Study guide: a nanobody against an HNH nuclease domain

Target, HNH nuclease domain-containing protein from Pseudomonadota: MSDHFTIKDQSLLWYEEILESHLAEAEQKVDELLADTTVDDNGCKVTDTKGPRRVRFNGKSDRAYRFVLAVRSNYAPSTDELVRHRCHNRLCVNPEHLLFGSRLDNWLDEVDRKANGPGSHLL
Binder, the starting nanobody of 113 residues: QVQLVESGGGLVQPGRSLRLSCAASGYRLRYQPVAWYRQAPGKQRELVASITSDGSTNYADSVKGRFTISRDNGKNTVYLQMNSLKPEDTAVYYCNVGYGGYWGQGTQVTVSS

A model of the two together, with the target as the first chain:
């Protein structure tokens, strides 16, 4: 049972609105983001930016990889749901290489990357 | 809430076939890799088969040529067709999305004369 006062989860609220009321526009934005990538040797779809690309939609912004994953998965992540890059390439926006997880999951992915190198979980 | 529900397991004689299903709700599988794992009593869970979003597949050596993974994105479901079953295939079979994040509860497959 939740507390009587609640700090609204801004990620959840934003993505719920997107999926309920703006899905067609959001899918178009995802298509545009994916078309503006280069595919590398690991199948990563990499943006032409120095750091992770951001997207602005419906008055707010997020990392492009999180937006792509949420829309393609038809799933509204909460603020505590981070994106894991199983390819270990933070510029990748390929939803096949992405999944939601916790900070512990991200830490375990980093240990694996250091031990096994980029792309080890693509299979 | 994300749910994966496996079904199609059972008790069968060696040489027979089963088809397992993994149906997802609360999460669209179309753009995600999906895998079947299995775990026999007293053994580690092992990867059996995987399928990417574009349909590329991979199989454990022990099941190549006998098992086929497939997906039906319209039904948000992934299948494992298991032919020529052997007693060594006896295990609980689990589906998994994204190689870690979401797991089903499993379905028992028992191959015994």
């Amino acid at each position: 049972m939740s507390d009587h006062f609640t700090i609204k989860d801004q990620s959840l609220l934003w993505y719920e609105e997107i999926l309920e009321s703006h899905l067609a526009e959001a899918e178009q934005k995802v298509d545009e983001l994916l078309a503006d990538t280069t595919v590398d040797d690991n199948g990563c779809k990499v943006t032409d930016t120095k750091g992770p690309r951001r997207v602005r939609f419906n008055g707010k912004s997020d990392r492009a990889y999180r937006f792509v994953l949420a829309v393609r998965s038809n799933y509204a992540p909460s603020t505590d749901e981070l994106v894991r890059h199983r390819c270990h390439n933070r510029l990748c926006v390929n939803p096949e290489h992405l999944l939601f997880g916790s900070r512990l999951d991200n830490w375990l992915d980093e240990v694996d990357r250091k031990a096994n190198g980029p792309g080890s979980h693509l299979l | 809430q994300v749910q994966l529900v496996e079904s199609g397991g059972g008790l069968v004689q060696p040489g027979r076939s089963l088809r397992l299903s993994c149906a997802a709700s609360g999460y669209r599988l179309r753009y995600q890799p999906v895998a079947w794992y299995r775990q026999a009593p007293g053994k580690q869970r092992e990867l059996v088969a995987s399928i990417t979003s574009d349909g590329s597949t991979n199989y454990a050596d022990s099941v190549k040529g006998r098992f086929t993974i497939s997906r039906d994105n319209g039904k948000n479901t992934v299948y494992l067709q298991m032919n020529s079953l052997k007693p060594e295939d006896t295990a609980v079979y689990y589906c998994n999305v994204g190689y870690g994040g979401y797991w089903g509860q499993g379905t028992q497959v028992t191959v015994s004369s």

Residues are numbered sequentially along each chain. The structures and the direction of every change in binding here are computed predictions; no measurement has confirmed them.

The site on the target combines helix residues (Glu27, Leu69, Val71, Arg72, Ser73, Pro95, Glu96), strand residues (Leu98, Leu99, Phe100) and loop residues (Asn74, Tyr75, Glu81, Arg86). It therefore offers charge, exposed backbone and greasy surface close together.

In the starting model, the binder's CDR1 does most of the work. Its Arg28 forms a salt bridge with the target's Glu27, Tyr31 packs against Arg72 and Pro95, and Gln32 hydrogen-bonds to the backbone of Pro95 and Leu98. Tyr27 reaches Ser73 and Tyr75. From CDR2, Ser53 hydrogen-bonds to Glu96, while from CDR3, Tyr99 packs on Arg86 and Leu123. The starting design is the first incumbent, and each candidate is one swap made on the incumbent of the moment.

Q: Is binding predicted to survive glycine 98 to glutamate, in CDR3, intact?
A: No, it is predicted to weaken greatly, and the incumbent stays. Gly98 only grazes the target's Arg86 and Leu99. With Glu98 the model settles on no reliable arrangement. A likely reason is that a bulky, charged side chain suits this tight spot beside a leucine poorly, even with an arginine nearby.

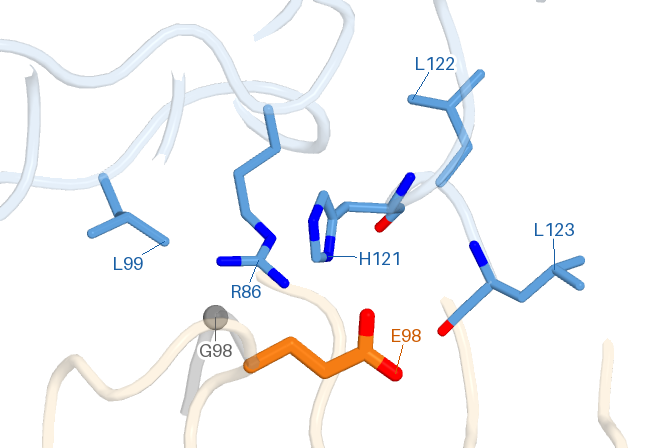
Glycine 98 to glutamate, laid onto the earlier design's pose, with the old side chain gray, the new one orange and target residues including Arg86 and Leu99 blue. The close-ups each come from a single predicted structure, whose polar contacts are dashed; only those that persist from model to model count as bonds in the text.

Q: Is threonine 52 to isoleucine, in CDR2, predicted to improve binding to the target?
A: No, it's roughly neutral, so the incumbent stays. Thr52 lightly touches the target's Glu96; Ile52 packs on it more fully, and the binder's Arg28 gains a hydrogen bond to the backbone of Val71. Perhaps greasy bulk against a charged glutamate earns little.

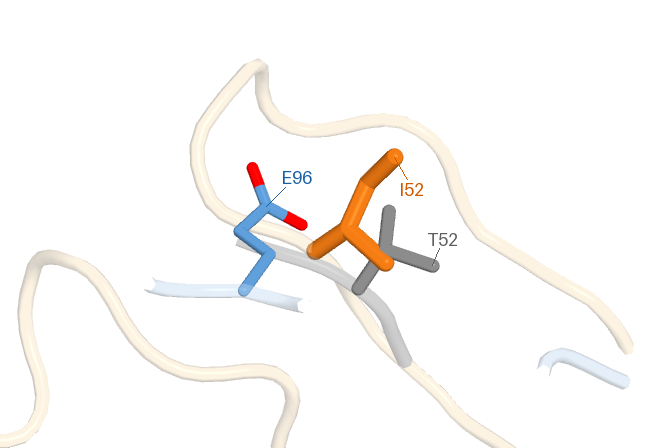
Threonine 52 to isoleucine, with the target's Glu96.

Q: Is glycine 98 to tyrosine bad news for predicted binding?
A: Yes, binding is expected to suffer, and the swap is dropped. Tyr98 makes only the same faint contact with the target's Arg86 and Leu99 that Gly98 made. Meanwhile the pose shifts, and the binder loses Tyr27's hydrogen bond to Ser73 and Pro33's packing on Glu96. The large ring probably costs more room than it repays.

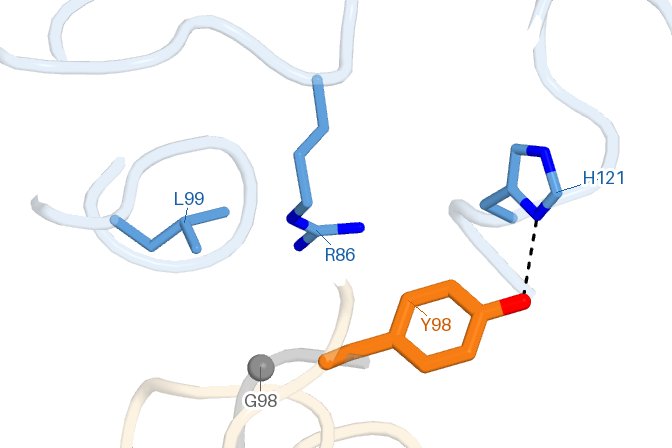
Glycine 98 to tyrosine, with the target's Arg86, Leu99 and His121.

Q: Is binding predicted to survive glycine 100 to aspartate, in CDR3, intact?
A: No, the model has it falling sharply, and the incumbent is kept. Gly100 does little more than brush the target's Arg84, and the Asp100 version yields no trustworthy pose. An acid near an arginine might sound attractive, but no such pairing can be read from the model. The contacts don't explain the size of the loss.

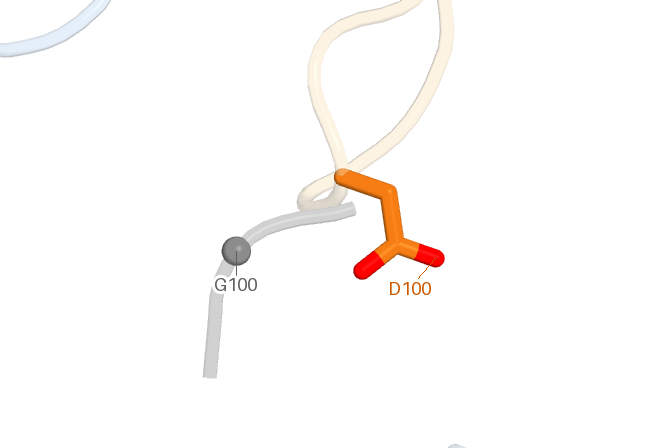
Glycine 100 to aspartate, with no target residue close enough to be drawn.

Q: Is glycine 101 to leucine, also in CDR3, predicted to improve binding to the target?
A: No, it is predicted to make binding worse, and it is not carried forward. Gly101 has slight contact with the target's Arg84 and Leu99. Once Leu101 replaces it, the predicted placement is too uncertain to interpret. The added bulk may be hard to fit here, though that is only an inference.

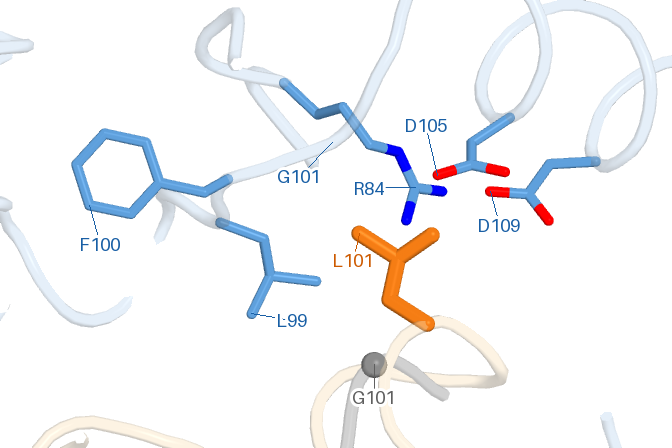
Glycine 101 to leucine, with target residues including Arg84, Leu99 and Phe100.

Q: Is tyrosine 31 to valine, in CDR1, bad news for predicted binding?
A: Yes, binding is modelled as weaker, and the incumbent remains. Tyr31 packs on the target's Arg72 and Pro95 and pairs backbone to backbone with Glu96. Val31 gives no dependable pose to compare. Valine is smaller and lacks the aromatic ring, so it probably covers the arginine and proline less well.

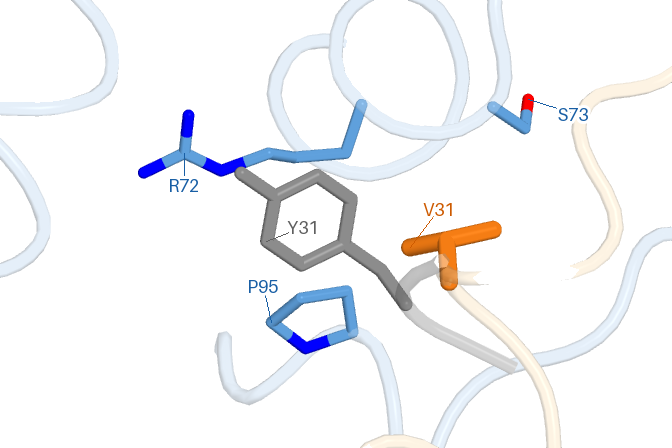
Tyrosine 31 to valine, with the target's Arg72, Ser73 and Pro95.

Q: Is binding predicted to survive glycine 98 to alanine intact?
A: Yes, and it is predicted to improve, so this candidate becomes the incumbent and Ala98 is carried forward. Where Gly98 only grazed the target's Arg86 and Leu99, Ala98 packs on Leu99. The pose shifts and Tyr27 loses its hydrogen bond to Ser73, yet the prediction still favors the swap. A small, greasy methyl group plausibly suits a leucine without demanding much space.

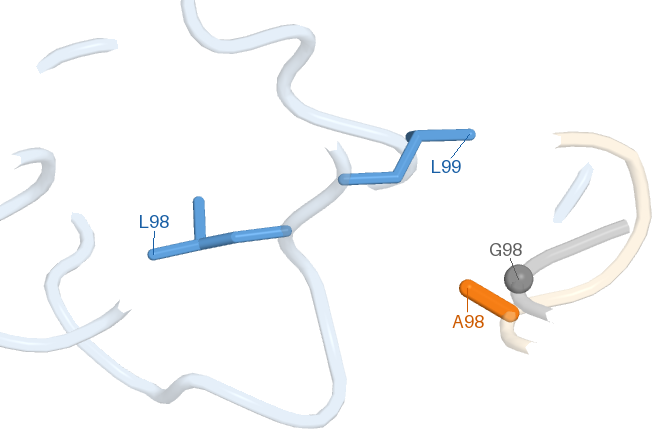
Glycine 98 to alanine, with the target's Leu98 and Leu99.

Q: Is threonine 52 to tyrosine predicted to improve binding to the target?
A: No, it is predicted to make binding much worse, and the incumbent holds. Thr52 touches the target's Glu96 only lightly, and the model finds no convincing pose for Tyr52. Since isoleucine was tolerated here, the tyrosine's greater size is a plausible culprit.

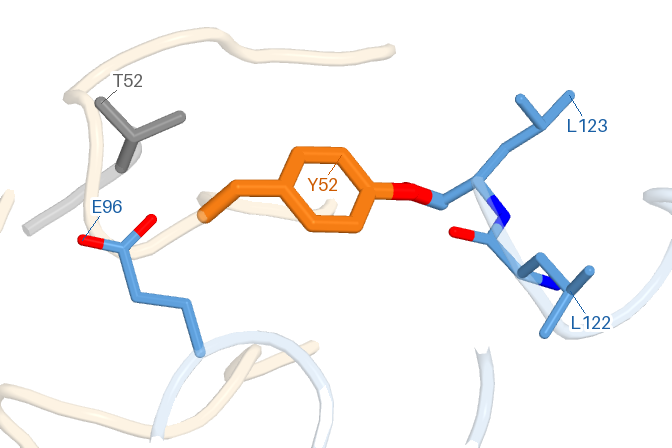
Threonine 52 to tyrosine, with the target's Glu96, Leu122 and Leu123.

Q: Is tyrosine 31 to isoleucine bad news for predicted binding?
A: Yes, binding is expected to drop, and the swap is set aside. Ile31 still packs on the target's Arg72, but it trades Pro95 for Ser73. The pose shifts: the binder's Tyr102 gains contacts with Leu99 and Phe100, while Pro33 and Ser53 lose contacts with Glu96 and Tyr99 loses its packing on Arg86. As with valine, the missing aromatic ring is a likely factor.

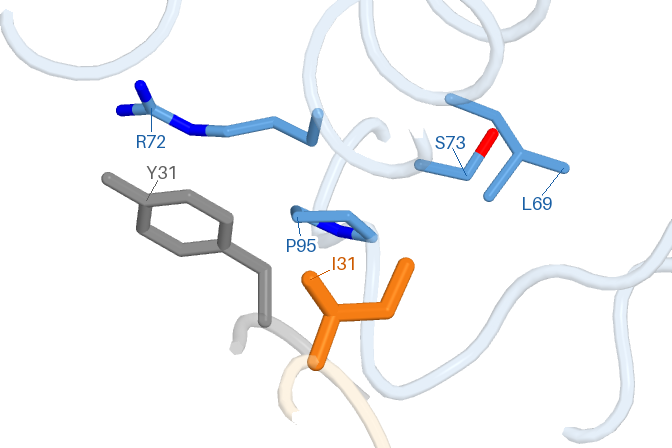
Tyrosine 31 to isoleucine, with the target's Leu69, Arg72, Ser73 and Pro95.

Q: Is binding predicted to survive tyrosine 99 to valine, in CDR3, intact?
A: No, it is predicted to weaken greatly, and Tyr99 stays. Tyr99 packs on the target's Arg86 and Leu123, whereas Val99 packs on Leu99 instead. Ser53 also exchanges its backbone hydrogen bond to Glu96 for packing. The smaller side chain probably cannot replace the broad aromatic contact with the arginine.

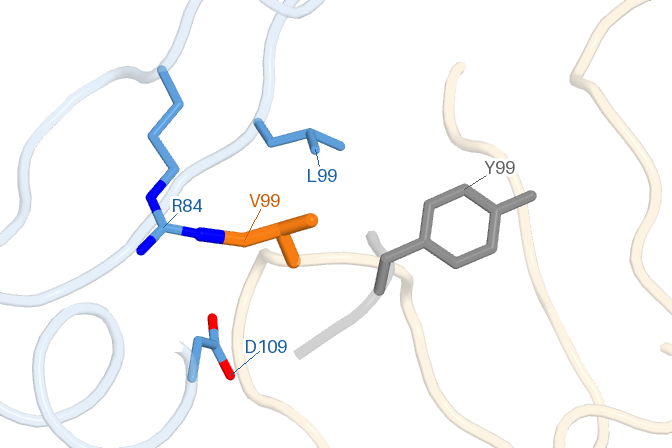
Tyrosine 99 to valine, with the old binder laid onto the new pose and the target's Arg84, Leu99 and Asp109.

Q: Is serine 50 to alanine, in CDR2, predicted to improve binding to the target?
A: No, it is predicted to make binding worse, so the incumbent is unchanged. Ser50 makes slight contact with the target's Leu123, and Ala50 makes none that lasts. Nearby, Ser53 gains packing on Glu96 but loses its backbone hydrogen bond to it. That lost bond may contribute; the faint contact of Ser50 itself explains little.

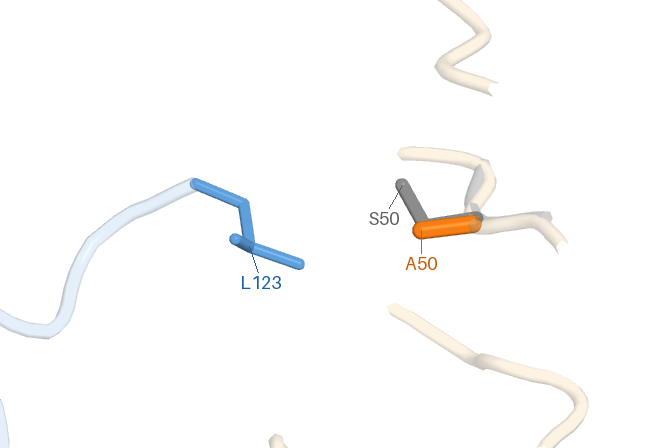
Serine 50 to alanine, with the target's Leu123.

Q: Is tyrosine 31 to leucine bad news for predicted binding?
A: Yes, binding is predicted to suffer badly, and the incumbent keeps its tyrosine. Tyr31's packing on the target's Arg72 and Pro95 has no readable replacement, because the Leu31 model is not settled. Leucine is greasy and fairly large but not aromatic, which again suggests that the ring matters.

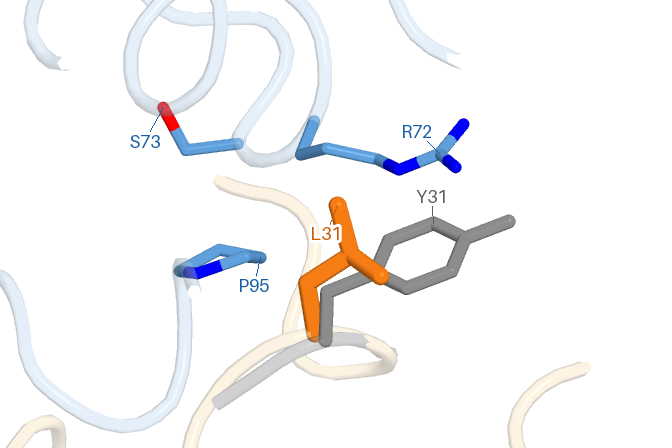
Tyrosine 31 to leucine, laid onto the earlier design's pose, with the target's Arg72, Ser73 and Pro95.

Q: Is binding predicted to survive tyrosine 102 to alanine, in CDR3, intact?
A: No, a large loss is predicted, and the swap goes no further. Tyr102 has only glancing contact with the target's Tyr75 and Phe100, and Ala102 leaves the model without a reliable pose. Removing a large aromatic side chain could matter beside two aromatic residues, but such light contact does not account for so big a fall.

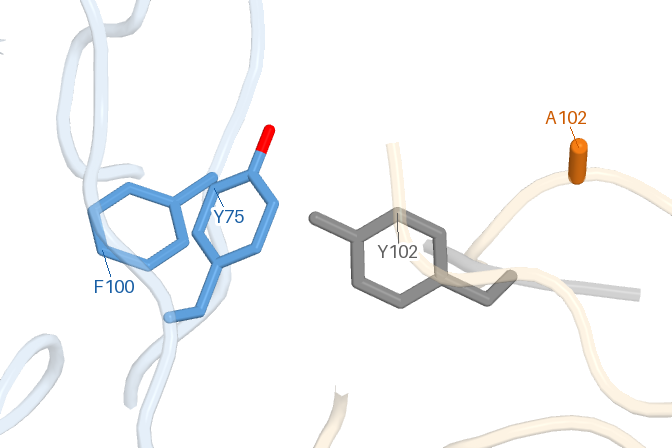
Tyrosine 102 to alanine, laid onto the earlier design's pose, with the target's Tyr75 and Phe100.

Q: Is glycine 26 to asparagine, in CDR1, predicted to improve binding to the target?
A: Yes, so Asn26 joins Ala98 in the new incumbent. The contacts don't explain why: both Gly26 and Asn26 touch the target's Asn74 and Tyr75 only slightly. Asparagine does bring a polar side chain to a polar neighborhood, but no new bond appears in the model.

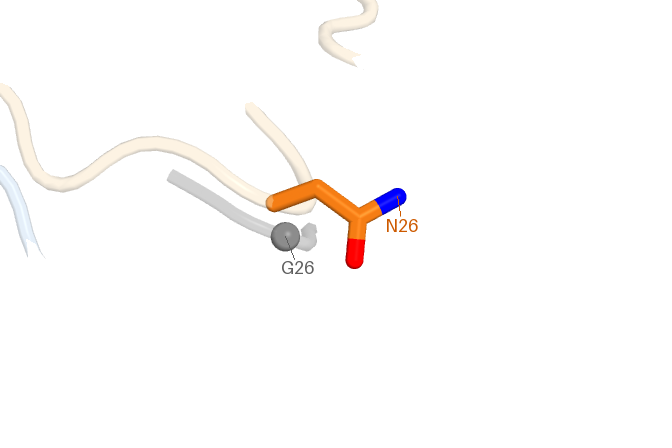
Glycine 26 to asparagine, with no target residue close enough to be drawn.

Q: Is tyrosine 99 to glutamate bad news for predicted binding?
A: Yes, binding is predicted to fall steeply, and the incumbent stands. Glu99 packs on the target's Arg86 and Leu123 and even forms a salt bridge with Arg86, while Ala98 packs on Leu99. On paper that looks generous. The inference is that the new charge pair does not make up for the lost aromatic ring, which valine also lacked.

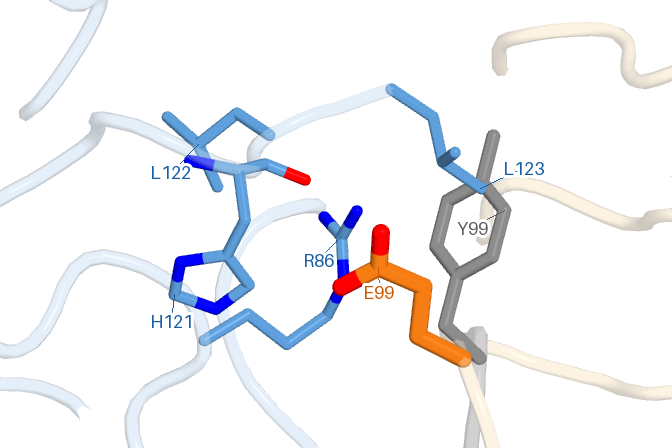
Tyrosine 99 to glutamate, with the target's Arg86, His121, Leu122 and Leu123.

Q: Is binding predicted to survive tyrosine 27 to aspartate, in CDR1, intact?
A: No, it is predicted to weaken greatly, and Tyr27 is retained. Tyr27 packs on the target's Ser73, Tyr75 and Phe100; Asp27 keeps no steady contact, and the binder adopts a different pose. A small, charged side chain is probably a poor substitute for an aromatic one beside Tyr75 and Phe100.

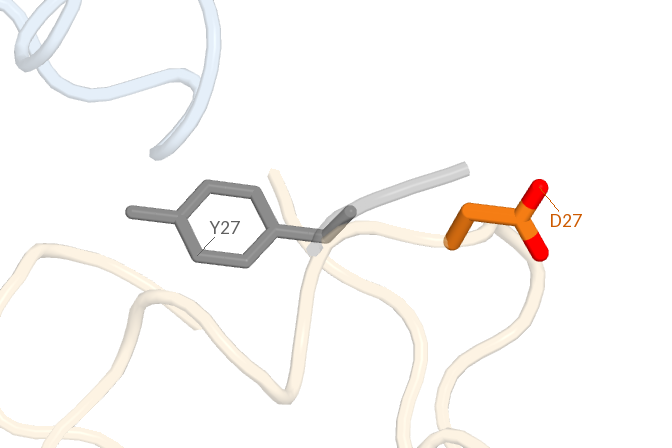
Tyrosine 27 to aspartate, with the old binder laid onto the new pose and no target residue close enough to be drawn.

Q: Is arginine 28 to leucine, in CDR1, predicted to improve binding to the target?
A: No, it is predicted to make binding much worse, and the incumbent keeps Arg28. Leu28 retains the backbone pairing with the target's Ser73 and packs on Ser73 and Asn74. It loses the salt bridge with Glu27 and the side chain's hydrogen bonds to the backbone of Val71 and Arg72. Leucine has neither the charge nor the polarity to replace them, a likely reason for the drop.

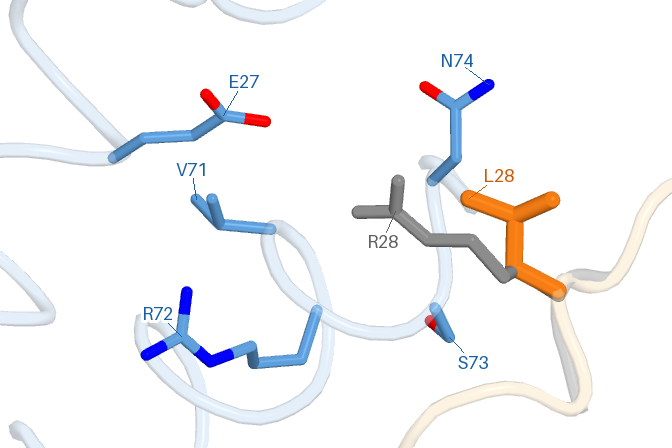
Arginine 28 to leucine, with the target's Glu27, Val71, Arg72, Ser73 and Asn74.

Q: Is alanine 98 to arginine bad news for predicted binding?
A: Yes, binding is expected to suffer severely, and Ala98 remains. Ala98 sits lightly against the target's Arg86, Leu98 and Leu99. Arg98 gives no pose worth trusting. Its length and its positive charge, close to the target's own arginine, are both plausible problems.

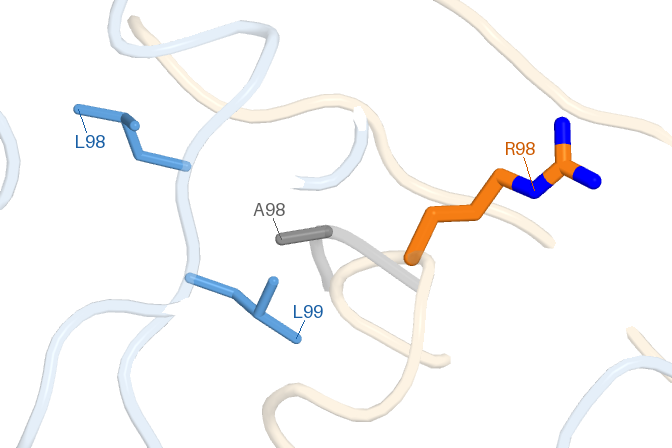
Alanine 98 to arginine, laid onto the earlier design's pose, with the target's Leu98 and Leu99.

Q: Is binding predicted to survive glutamine 32 to valine, in CDR1, intact?
A: No, it is predicted to weaken, and the incumbent keeps Gln32. The side chain of Gln32 hydrogen-bonds to the backbone of the target's Pro95 and Leu98. Val32 only skims Leu69, Pro95 and Glu96. Valine's side chain cannot form hydrogen bonds, which probably explains the loss.

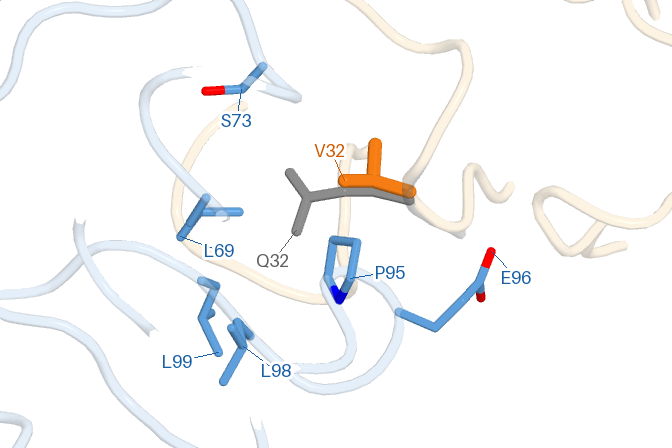
Glutamine 32 to valine, with target residues including Pro95, Glu96 and Leu98.

The overall best design carries two swaps, glycine 98 to alanine and glycine 26 to asparagine. It is predicted to bind far better than the start, with a confidently modelled interface.

Final binder: QVQLVESGGGLVQPGRSLRLSCAASNYRLRYQPVAWYRQAPGKQRELVASITSDGSTNYADSVKGRFTISRDNGKNTVYLQMNSLKPEDTAVYYCNVAYGGYWGQGTQVTVSS

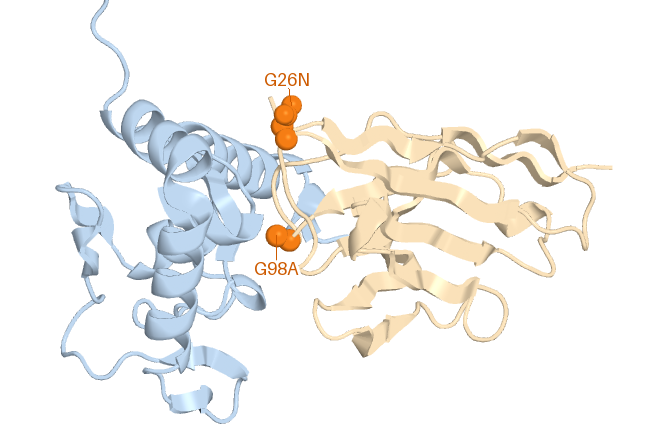
The whole final complex, with the target pale blue, the binder pale orange and the side chains that differ from the start as orange spheres.

What does this target want from a binder? The predictions favor a CDR1 that keeps its specific chemistry. Position 28 wants a positive charge for Glu27 and a side chain that can hydrogen-bond to the backbone of Val71 and Arg72. Position 32 wants a polar side chain for the backbone of Pro95 and Leu98. Positions 27 and 31 favor tyrosine: aspartate fails at the first, and valine, isoleucine and leucine all fall short at the second. Asparagine at position 26 is favored over glycine, for reasons the contacts leave open.

In CDR3, position 99 favors an aromatic ring against Arg86, and a salt bridge there is no substitute. Position 98 favors small and greasy: alanine beats glycine, while glutamate, tyrosine and arginine all lose. Tyr102 is best kept, and Gly100 and Gly101 are best left alone, though only one replacement was tried at each. In CDR2, position 52 tolerates isoleucine but not tyrosine, and Ser50 is preferred to alanine. The things to avoid, then, are bulk or charge in the tight parts of CDR3, and greasy replacements where CDR1 needs polar contacts.